# Side-chain swaps in a nanobody against a TOBE domain-containing protein

The target is a TOBE domain-containing protein from unclassified Sulfurimonas.

Target sequence: MKISARNQIEAGVLSVNKGAVNAKIALRAPKGTTLSAIITIESVESLDLAVGDVVRAFFKASHVLIATGGMPKISARNKLAGRVEKVIQGAVNTELIIQLESGDLLTSIITNESMAELGIGLGSDVIAIVKASDVMIAK

Starting nanobody, numbered sequentially rather than by an antibody scheme: QVQLQESGGGLVQPGGSLRLSCAASGSFFGAGFVGWYRQPPGKQREWVATIWSKKYIAYADSVKGRFAISRDNAKNTVYLQMNDLKPEDTAVYYCNAAKDDGDSWGQGTQVTVSS

In silico complex, binder last:
């Protein structure tokens, strides 16, 4: 499957917690990262999603926010500590490859301005932030 | 709460083999995510291998081709077969079982690879 999302992670479904309109899905990446996804009940039903399923979680690199200076108090459910492993600088934007504490990898794309303001580069300790509603699931 | 017990560690010469076992209480492994981790002397704990529902297995690059993870649902046990062991494989090996509300860890088993 070829999808433009830079982050595509094969993961196991740990839980499916249905609410009235949406469900919270807990996912476990191979090296131990836990991700939350929030999808509609209709999606849970159409995918026949169940605990124990192996799925693909995906999200855009532009939806991965980067913070420094410790764990931020923010409403996003996925706050993942890691270290900048690779920096690919472009004209306006920079692509960051983040190695999470587990060893799982994420890609983020931020502006060069944000890169400078945050004072980050190769080897920096960062928090990767992903909203659960930005995590898509394919079965 | 799942209780995990590792076994099978020991002293082995370089090039040798060991098989580690991780036994769990209950029927956890039927639906569970199970991983092996190791903590080398003076270093942080690192991921080694993961097994899921028999259909998904992943390895750290440093052990690919030498280690094999497997599971026996009847015995509620996950194994790590370690071949062609190197001094760098010396560590305490931990079994981890993942659940929605947290992880269970075993007590660890020492593997020492020394000539």
């Amino acid at each position: 499957m070829k999808i433009s999302a830079r982050n595509q992670i094969e993961a196991g479904v740990l839980s499916v917690n249905k609410g009235a309109v949406n469900a919270k899905i807990a996912l476990r990446a191979p090296k131990g990262t836990t991700l939350s996804a929030i999808i509609t009940i209709e999606s849970v039903e159409s995918l026949d999603l169940a605990v124990g399923d192996v799925v693909r979680a995906f999200f855009k690199a532009s939806h991965v926010l980067i913070a420094t200076g410790g764990m931020p108090k923010i409403s996003a459910r996925n706050k993942l500590a890691g270290r900048v492993e690779k920096v690919i600088q472009g004209a306006v934007n920079t692509e960051l490859i983040i190695q999470l504490e587990s060893g799982d990898l994420l890609t983020s794309i931020i502006t060069n301005e944000s890169m400078a303001e945050l004072g980050i580069g190769l080897g920096s300790d960062v928090i990767a932030i992903v909203k659960a509603s930005d995590v898509m699931i394919a079965k | 709460q799942v209780q995990l017990q590792e076994s099978g560690g020991g002293l082995v010469q370089p090039g040798g083999s060991l098989r580690l076992s991780c036994a769990a209480s209950g029927s956890f492994f039927g639906a569970g995510f199970v991983g092996w981790y190791r903590q080398p002397p003076g270093k942080q704990r690192e991921w080694v291998a993961t097994i899921w529902s028999k259909k998904y297995i992943a390895y750290a690059d440093s052990v690919k081709g030498r280690f094999a993870i497997s599971r026996d649902n009847a015995k509620n046990t996950v194994y790590l077969q370690m071949n062609d062991l190197k001094p760098e494989d010396t560590a305490v090996y931990y079994c981890n079982a993942a659940k929605d509300d947290g992880d269970s860890w075993g007590q660890g088993t020492q593997v020492t690879v020394s000539s």

All structures and outcomes here are a model's predictions, plausible but untested by experiment.

## Design 1: F33Y, N96I, A98P

In the starting nanobody, the first incumbent, F33 rests against target R28, A29 and P30, N96 hydrogen-bonds to that arginine, and A98 packs against it. What follows from swapping all three?

Prediction: Predicted affinity is much lower, and no reliable binding arrangement emerges. Isoleucine cannot make asparagine's side-chain hydrogen bond and proline constrains the backbone, so either may contribute.

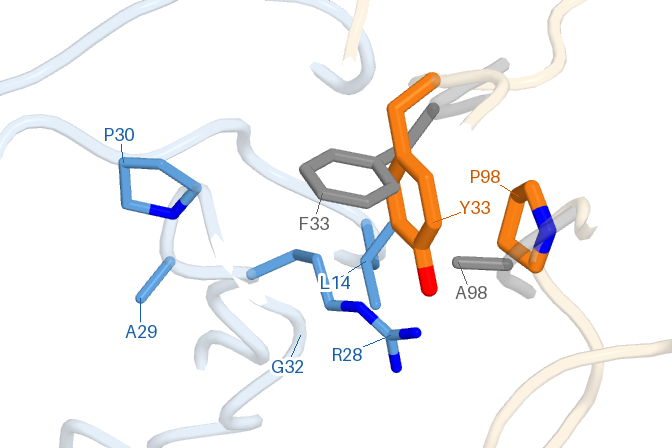
F33Y and A98P laid onto the incumbent's pose near target R28, A29 and P30, with old side chains gray, new ones orange and target residues blue. Each close-up shows one of several predicted models, with close polar atoms joined by dashes; the text goes by what most predictions agree on, which may be fewer bonds.

## Design 2: Y56V, D100F, D103Q

Binder Y56 touches target E10 and V54, D100 hydrogen-bonds to target S15, and D103 forms a salt bridge with target R28. How does the nanobody fare without this ring and these charges?

Prediction: It comes out far behind in the prediction, with its placement uncertain. Neutral glutamine cannot sustain the salt bridge, which is one plausible cost.

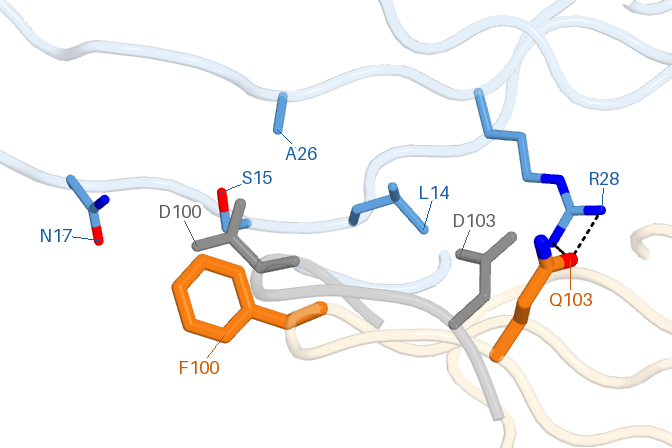
D100F and D103Q beside target S15, N17 and R28.

## Design 3: F33V, A58I, D103G

Binder F33 covers target R28 through P30, A58 grazes target P30, and D103 pairs with target R28. What happens when position 58 grows and the others shrink?

Prediction: The design is strongly disfavored by the calculation. Its contacts are unresolved, but removing both a ring and a charge may leave target R28 poorly supported.

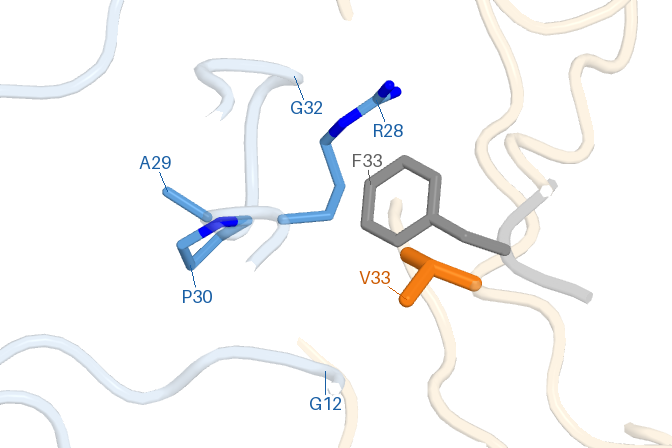
F33V with target R28, A29 and P30.

## Design 4: F33R, Y56S, D100N

Binder F33 lies on target R28 through P30, Y56 on target E10 and V54, and D100 bonds to target S15. Do these polar replacements help or hurt?

Prediction: This is expected to be a much weaker binder, and it has no dependable pose. The new arginine might repel target R28, while serine offers little packing surface.

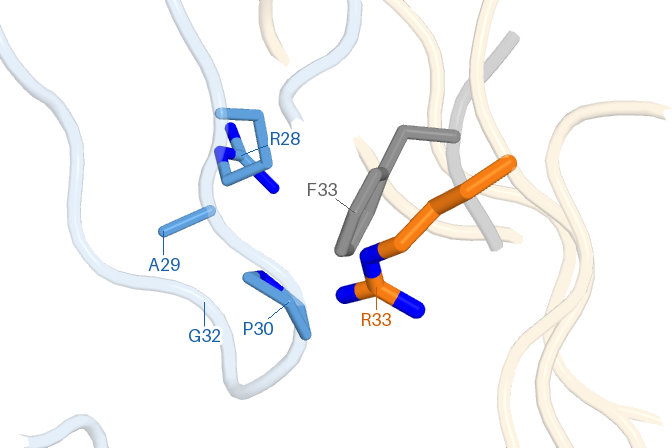
F33R near target R28, A29 and P30.

## Design 5: A58V, A98Q, D100H

Binder A58 just reaches target P30, A98 sits against target R28, and D100 bonds to target S15. What does enlarging all three do?

Prediction: Predicted affinity is lower. The model cannot place the nanobody with confidence, so crowding of target R28 by glutamine is only a possibility.

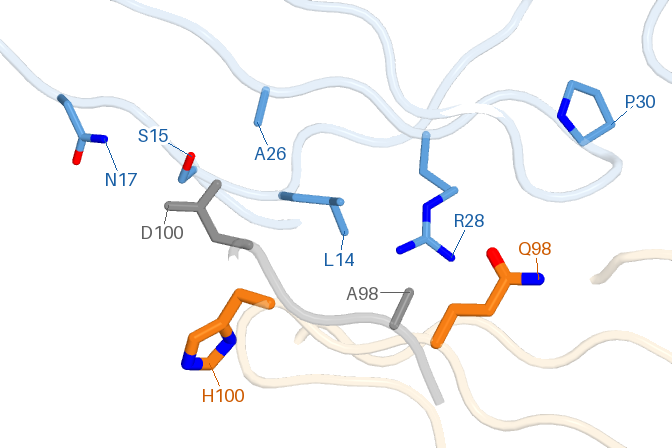
D100H and A98Q alongside target L14, S15 and R28.

## Design 6: F33P, W52T, D100T

Binder F33 meets target R28 through P30, W52 covers target G12 and V54, and D100 bonds to target S15. How do a proline and two threonines compare?

Prediction: They come out far behind in the prediction, without a settled complex. Removing two aromatic side chains at once may sacrifice too much packing.

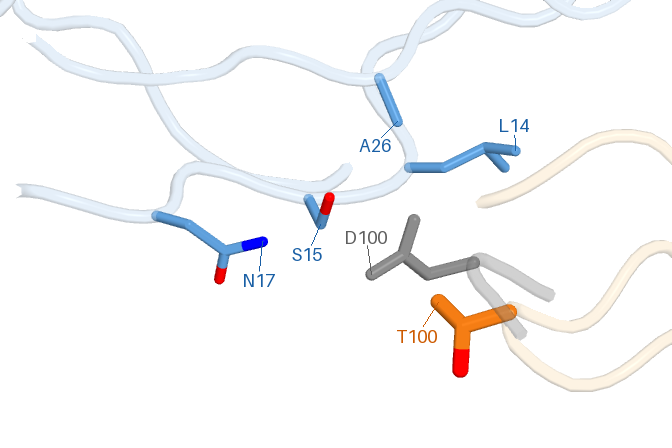
D100T superimposed on the incumbent's pose near target L14, S15 and N17.

## Design 7: T50V, Y56R, D103E

Binder T50 hydrogen-bonds to the backbone of target P30, Y56 touches target E10 and V54, and D103 pairs with target R28. Where do these swaps leave the design?

Prediction: It is disfavored by the calculation. Binder E103 keeps the salt bridge, R56 packs against target V54, and V50 touches target P30 without a hydrogen bond. Binder W47 also loses its bond to that proline, although Y37 gains one and K54 reaches target G52. In CDR3, A98 stops packing against target R28 and D100 loses its bond to target S15. The losses probably outweigh the gains.

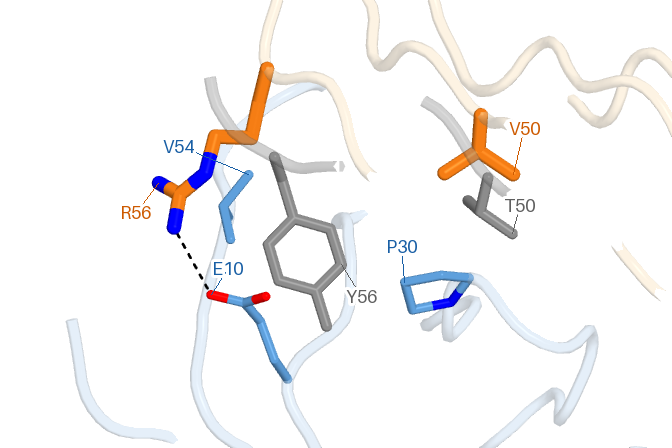
Y56R and T50V facing target E10, P30 and V54.

## Design 8: T50M, A98E, D103W

Binder T50 bonds to the backbone of target P30, while A98 and D103 both contact target R28. What is the effect of bigger side chains here?

Prediction: A much weaker binder is expected, with no trustworthy pose. Likely costs include the missing hydroxyl at position 50 and added bulk around the target's arginine.

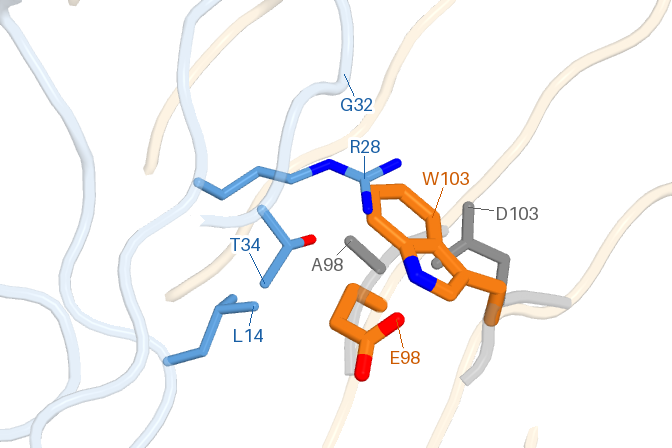
D103W and A98E overlaid on the incumbent's pose near target L14, R28 and T34.

## Design 9: T50D, N96Q, D103E

Binder T50 bonds to the backbone of target P30, while N96 and D103 make polar contacts with target R28. What if all three change but stay polar?

Prediction: Predicted affinity is far lower, and the binding geometry is uncertain. Since E103 keeps its salt bridge in design 7, suspicion falls more on the charge at position 50 or the longer reach at 96.

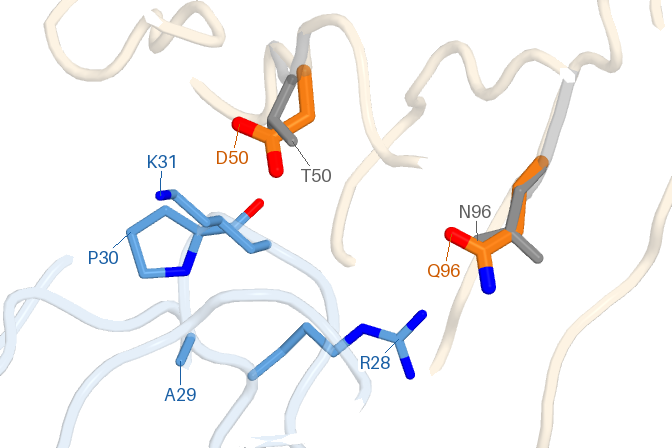
T50D and N96Q placed on the incumbent's pose beside target R28, P30 and K31.

## Design 10: F33K, A58D, D100E

Binder F33 lies against target R28 through P30, A58 brushes target P30, and D100 bonds to target S15. How do charged replacements fare?

Prediction: The calculation strongly disfavors them and gives no clear interface. Lysine near the target's arginine and aspartate beside its nonpolar proline could both be costly.

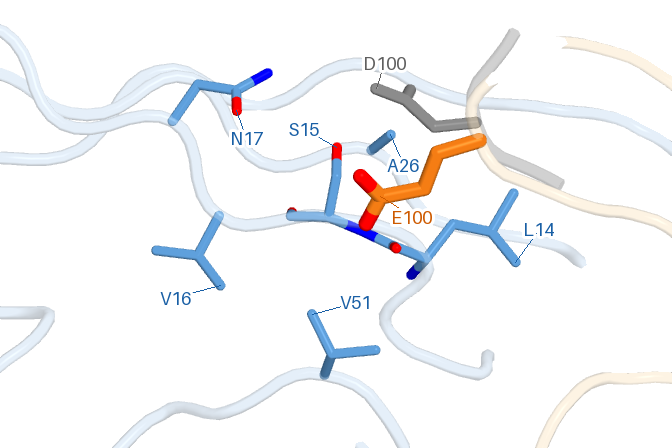
D100E mapped onto the incumbent's pose near target L14, S15 and N17.

## Design 11: F33L, A58D, D100N

The same binder positions change, with their contacts to target R28 through P30 and S15. What happens when position 33 stays hydrophobic and 100 becomes neutral?

Prediction: This design also comes out far behind in the prediction, its pose undetermined. A58D is shared with design 10 and may be a liability, though neither design isolates it.

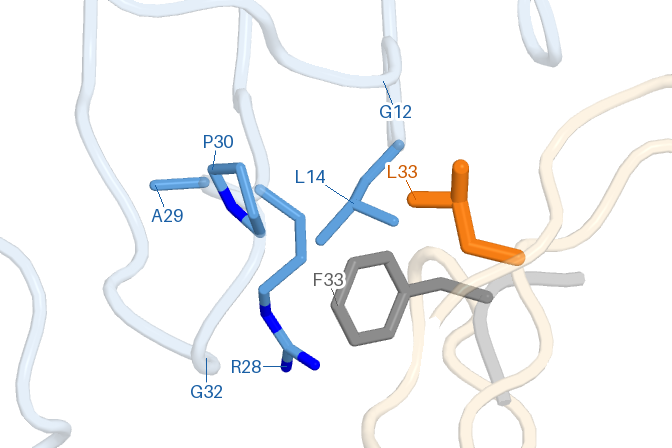
F33L among target L14, R28, A29 and P30.

## Design 12: F33W, W52I, Y56N

Binder F33 contacts target R28 through P30, W52 target G12 and V54, and Y56 target E10 and V54. What comes of enlarging one aromatic side chain and replacing two with smaller ones?

Prediction: Binding is expected to be much weaker, and no convincing complex forms in the model. Tryptophan may crowd position 33 while CDR2 loses packing surface.

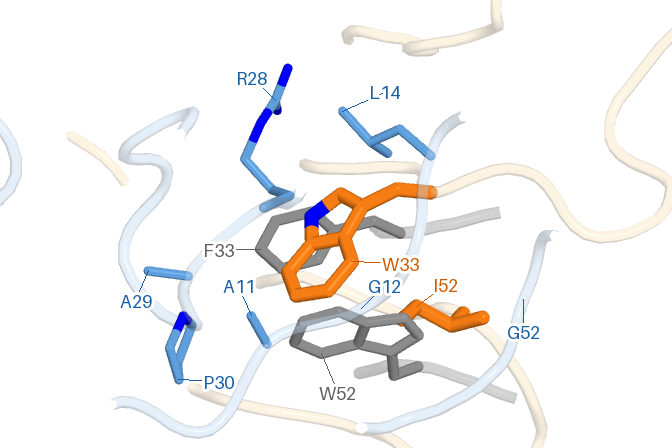
F33W and W52I with target G12, R28, P30 and G52.

## Design 13: W52P, Y56F, A98L

Binder W52 and Y56 share target V54 and touch target G12 and E10 respectively, while A98 meets target R28. Are these nonpolar swaps favored or disfavored?

Prediction: They are heavily disfavored by the calculation, with no contacts that can be trusted. Proline might distort CDR2, and leucine might be too large for position 98.

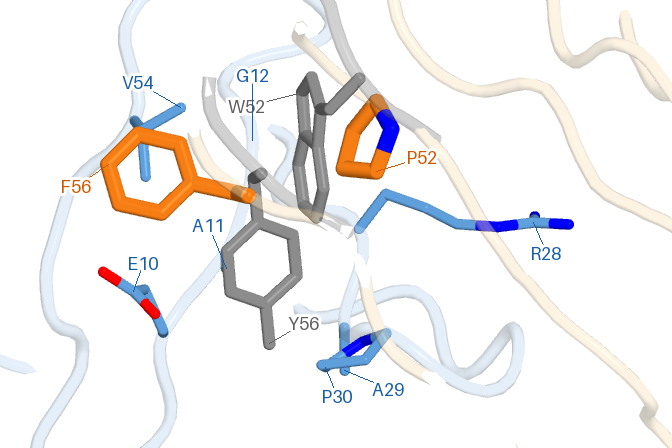
W52P and Y56F laid over the incumbent's pose near target E10, G12 and V54.

## Design 14: W52I, A58F, K99N

Binder W52 covers target G12 and V54, A58 skims target P30, and K99 hardly reaches target L14. What does redistributing this bulk do?

Prediction: Predicted affinity is much higher, and this becomes the incumbent, carrying all three swaps forward. Binder I52 packs against target G52 and V54, and F58 spans target E10, P30 and V54, while Y56 gives up target E10. Binder N99 stays peripheral. The new ring plausibly fills space that alanine leaves empty. W52I also appears in design 12, so it does not guarantee a gain.

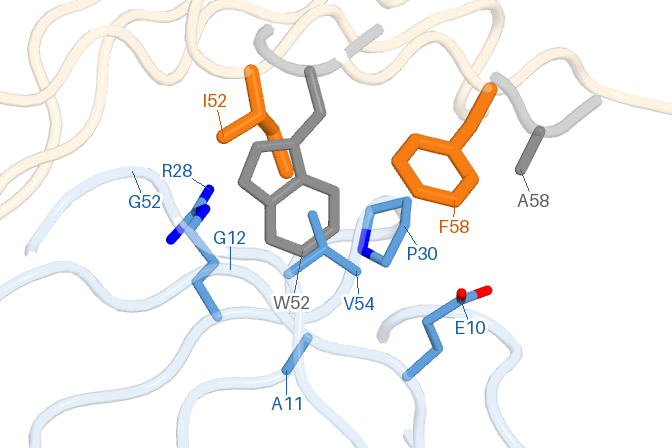
W52I and A58F against target E10, P30, G52 and V54.

## Design 15: Y56H, A98G, D100E

In the new incumbent, Y56 touches target D53 and V54, A98 packs against target R28, and D100 hydrogen-bonds to target S15 and N17. How does this trio of swaps compare?

Prediction: It comes out behind in the prediction. Binder H56 retains only target V54, G98 makes glancing contact with target L14 and R28, and E100 bonds only to target S15. Binder I52 also loses target G52. Thinner packing is a likely cause.

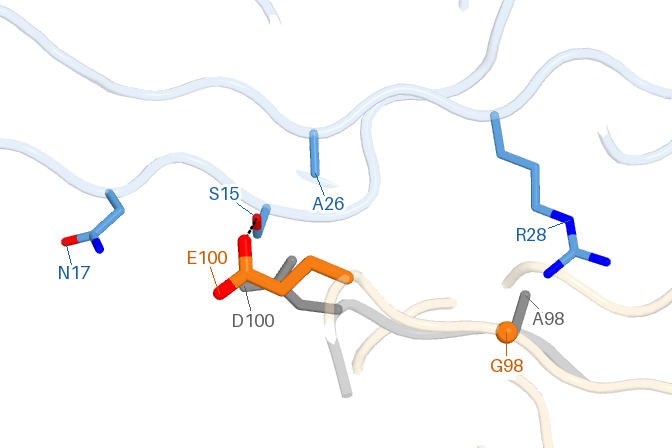
D100E and A98G near target S15, N17 and R28.

## Design 16: T50S, F58M, N99L

Binder T50 both bonds to and packs against target P30, F58 spans target E10, P30 and V54, and N99 grazes target L14. Is a stronger or weaker binder expected?

Prediction: A much weaker one is expected. Binder S50 keeps the hydrogen bond but not the packing, M58 reaches only target P30, and L99 has no lasting contact. Binder F33 also loses target L14. This suggests that packing around the target's proline matters even with the hydrogen bond intact.

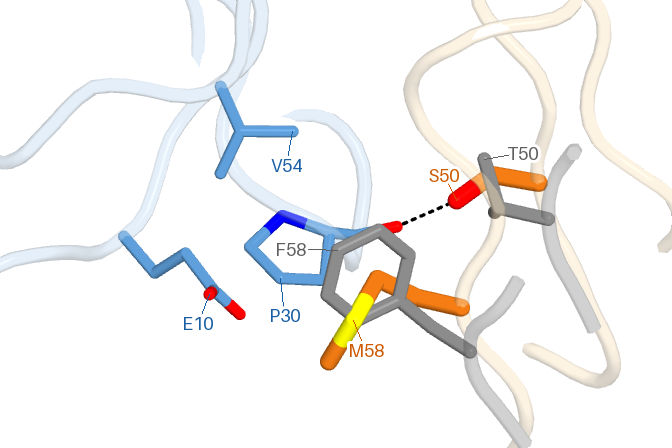
F58M and T50S beside target E10, P30 and V54.

## Design 17: F33Y, I52L, N96G

Binder F33 now rests on target L14 and R28, I52 on target G52 and V54, and N96 bonds to target R28. What do two conservative swaps and a glycine bring?

Prediction: Predicted affinity is far lower, with no secure placement. As in design 1, F33Y accompanies removal of the N96 amide, so the cost could lie in the added hydroxyl, the missing hydrogen bond or the third swap.

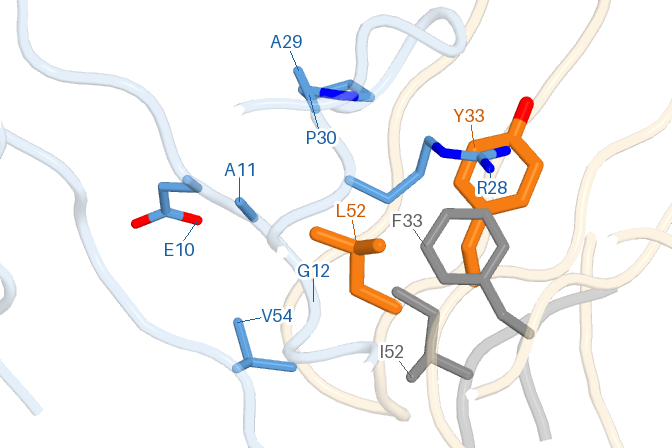
F33Y and I52L with target G12, R28, P30 and V54.

## Design 18: G32P, F33H, D100A

Binder G32 has no persistent target contact, F33 lies on target L14 and R28, and D100 bonds to target S15 and N17. What results from reshaping CDR1 while trimming CDR3?

Prediction: The design comes out ahead in the prediction and becomes the incumbent. Binder P32 packs against target L14 and V51, while H33 stays on target R28 and hydrogen-bonds to the backbone of target A29. Binder D103 adds packing against target R28. These gains may outweigh the losses, as A100 only brushes target L14 and S15, and I52 leaves target G52. No single swap can be credited.

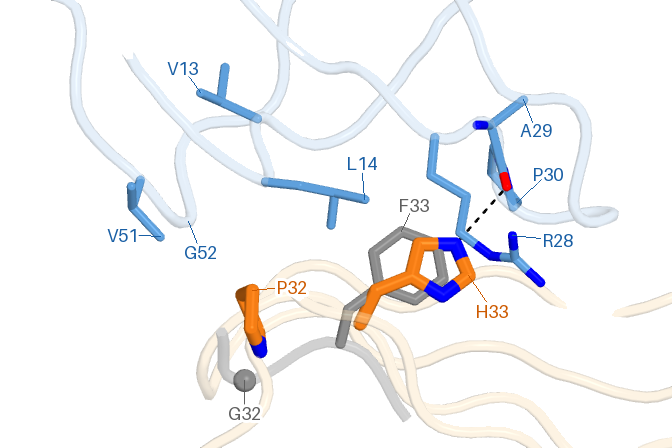
F33H and G32P facing target L14, R28, A29 and V51.

## What this target wants from a binder

Design 18 is the best overall, with far higher predicted affinity than the start. It carries G32P, F33H, W52I, A58F, K99N and D100A.

Final sequence: QVQLQESGGGLVQPGGSLRLSCAASGSFFGAPHVGWYRQPPGKQREWVATIISKKYIFYADSVKGRFAISRDNAKNTVYLQMNDLKPEDTAVYYCNAANADGDSWGQGTQVTVSS

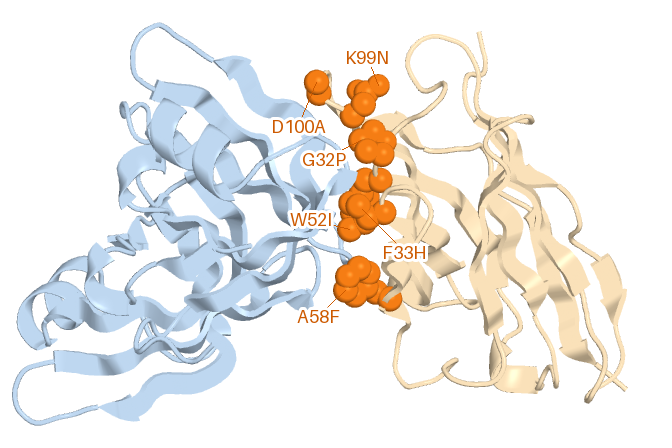
The final complex, with the target pale blue, the binder pale orange and side chains that differ from the start as orange spheres.

The predictions favor surrounding target R28 with a hydrogen-bonding N96, a small A98, an acidic residue at 103 and a compact ring at 33, where histidine also bonds to the target's backbone. At the target's P30 and K31 loop, binder Y37, W47 and T50 supply hydrogen bonds to the backbone, with W47 and T50 adding packing. The two framework residues are never varied.

Nonpolar packing is favored around this core. Binder F58 bridges target P30 and V54, I52 and Y56 join it on that valine, and P32 covers target L14 and V51. Binder position 99 makes little contact, and the hydrogen bonds from 100 appear dispensable in the final combination.

The calculation disfavors designs that put a positive charge at binder position 33, aspartate at 58 or extra bulk at 98, as well as those that replace T50, Y56 or N96 or remove the acid at 103. Because every swap comes with two others, these preferences are inferences from combinations.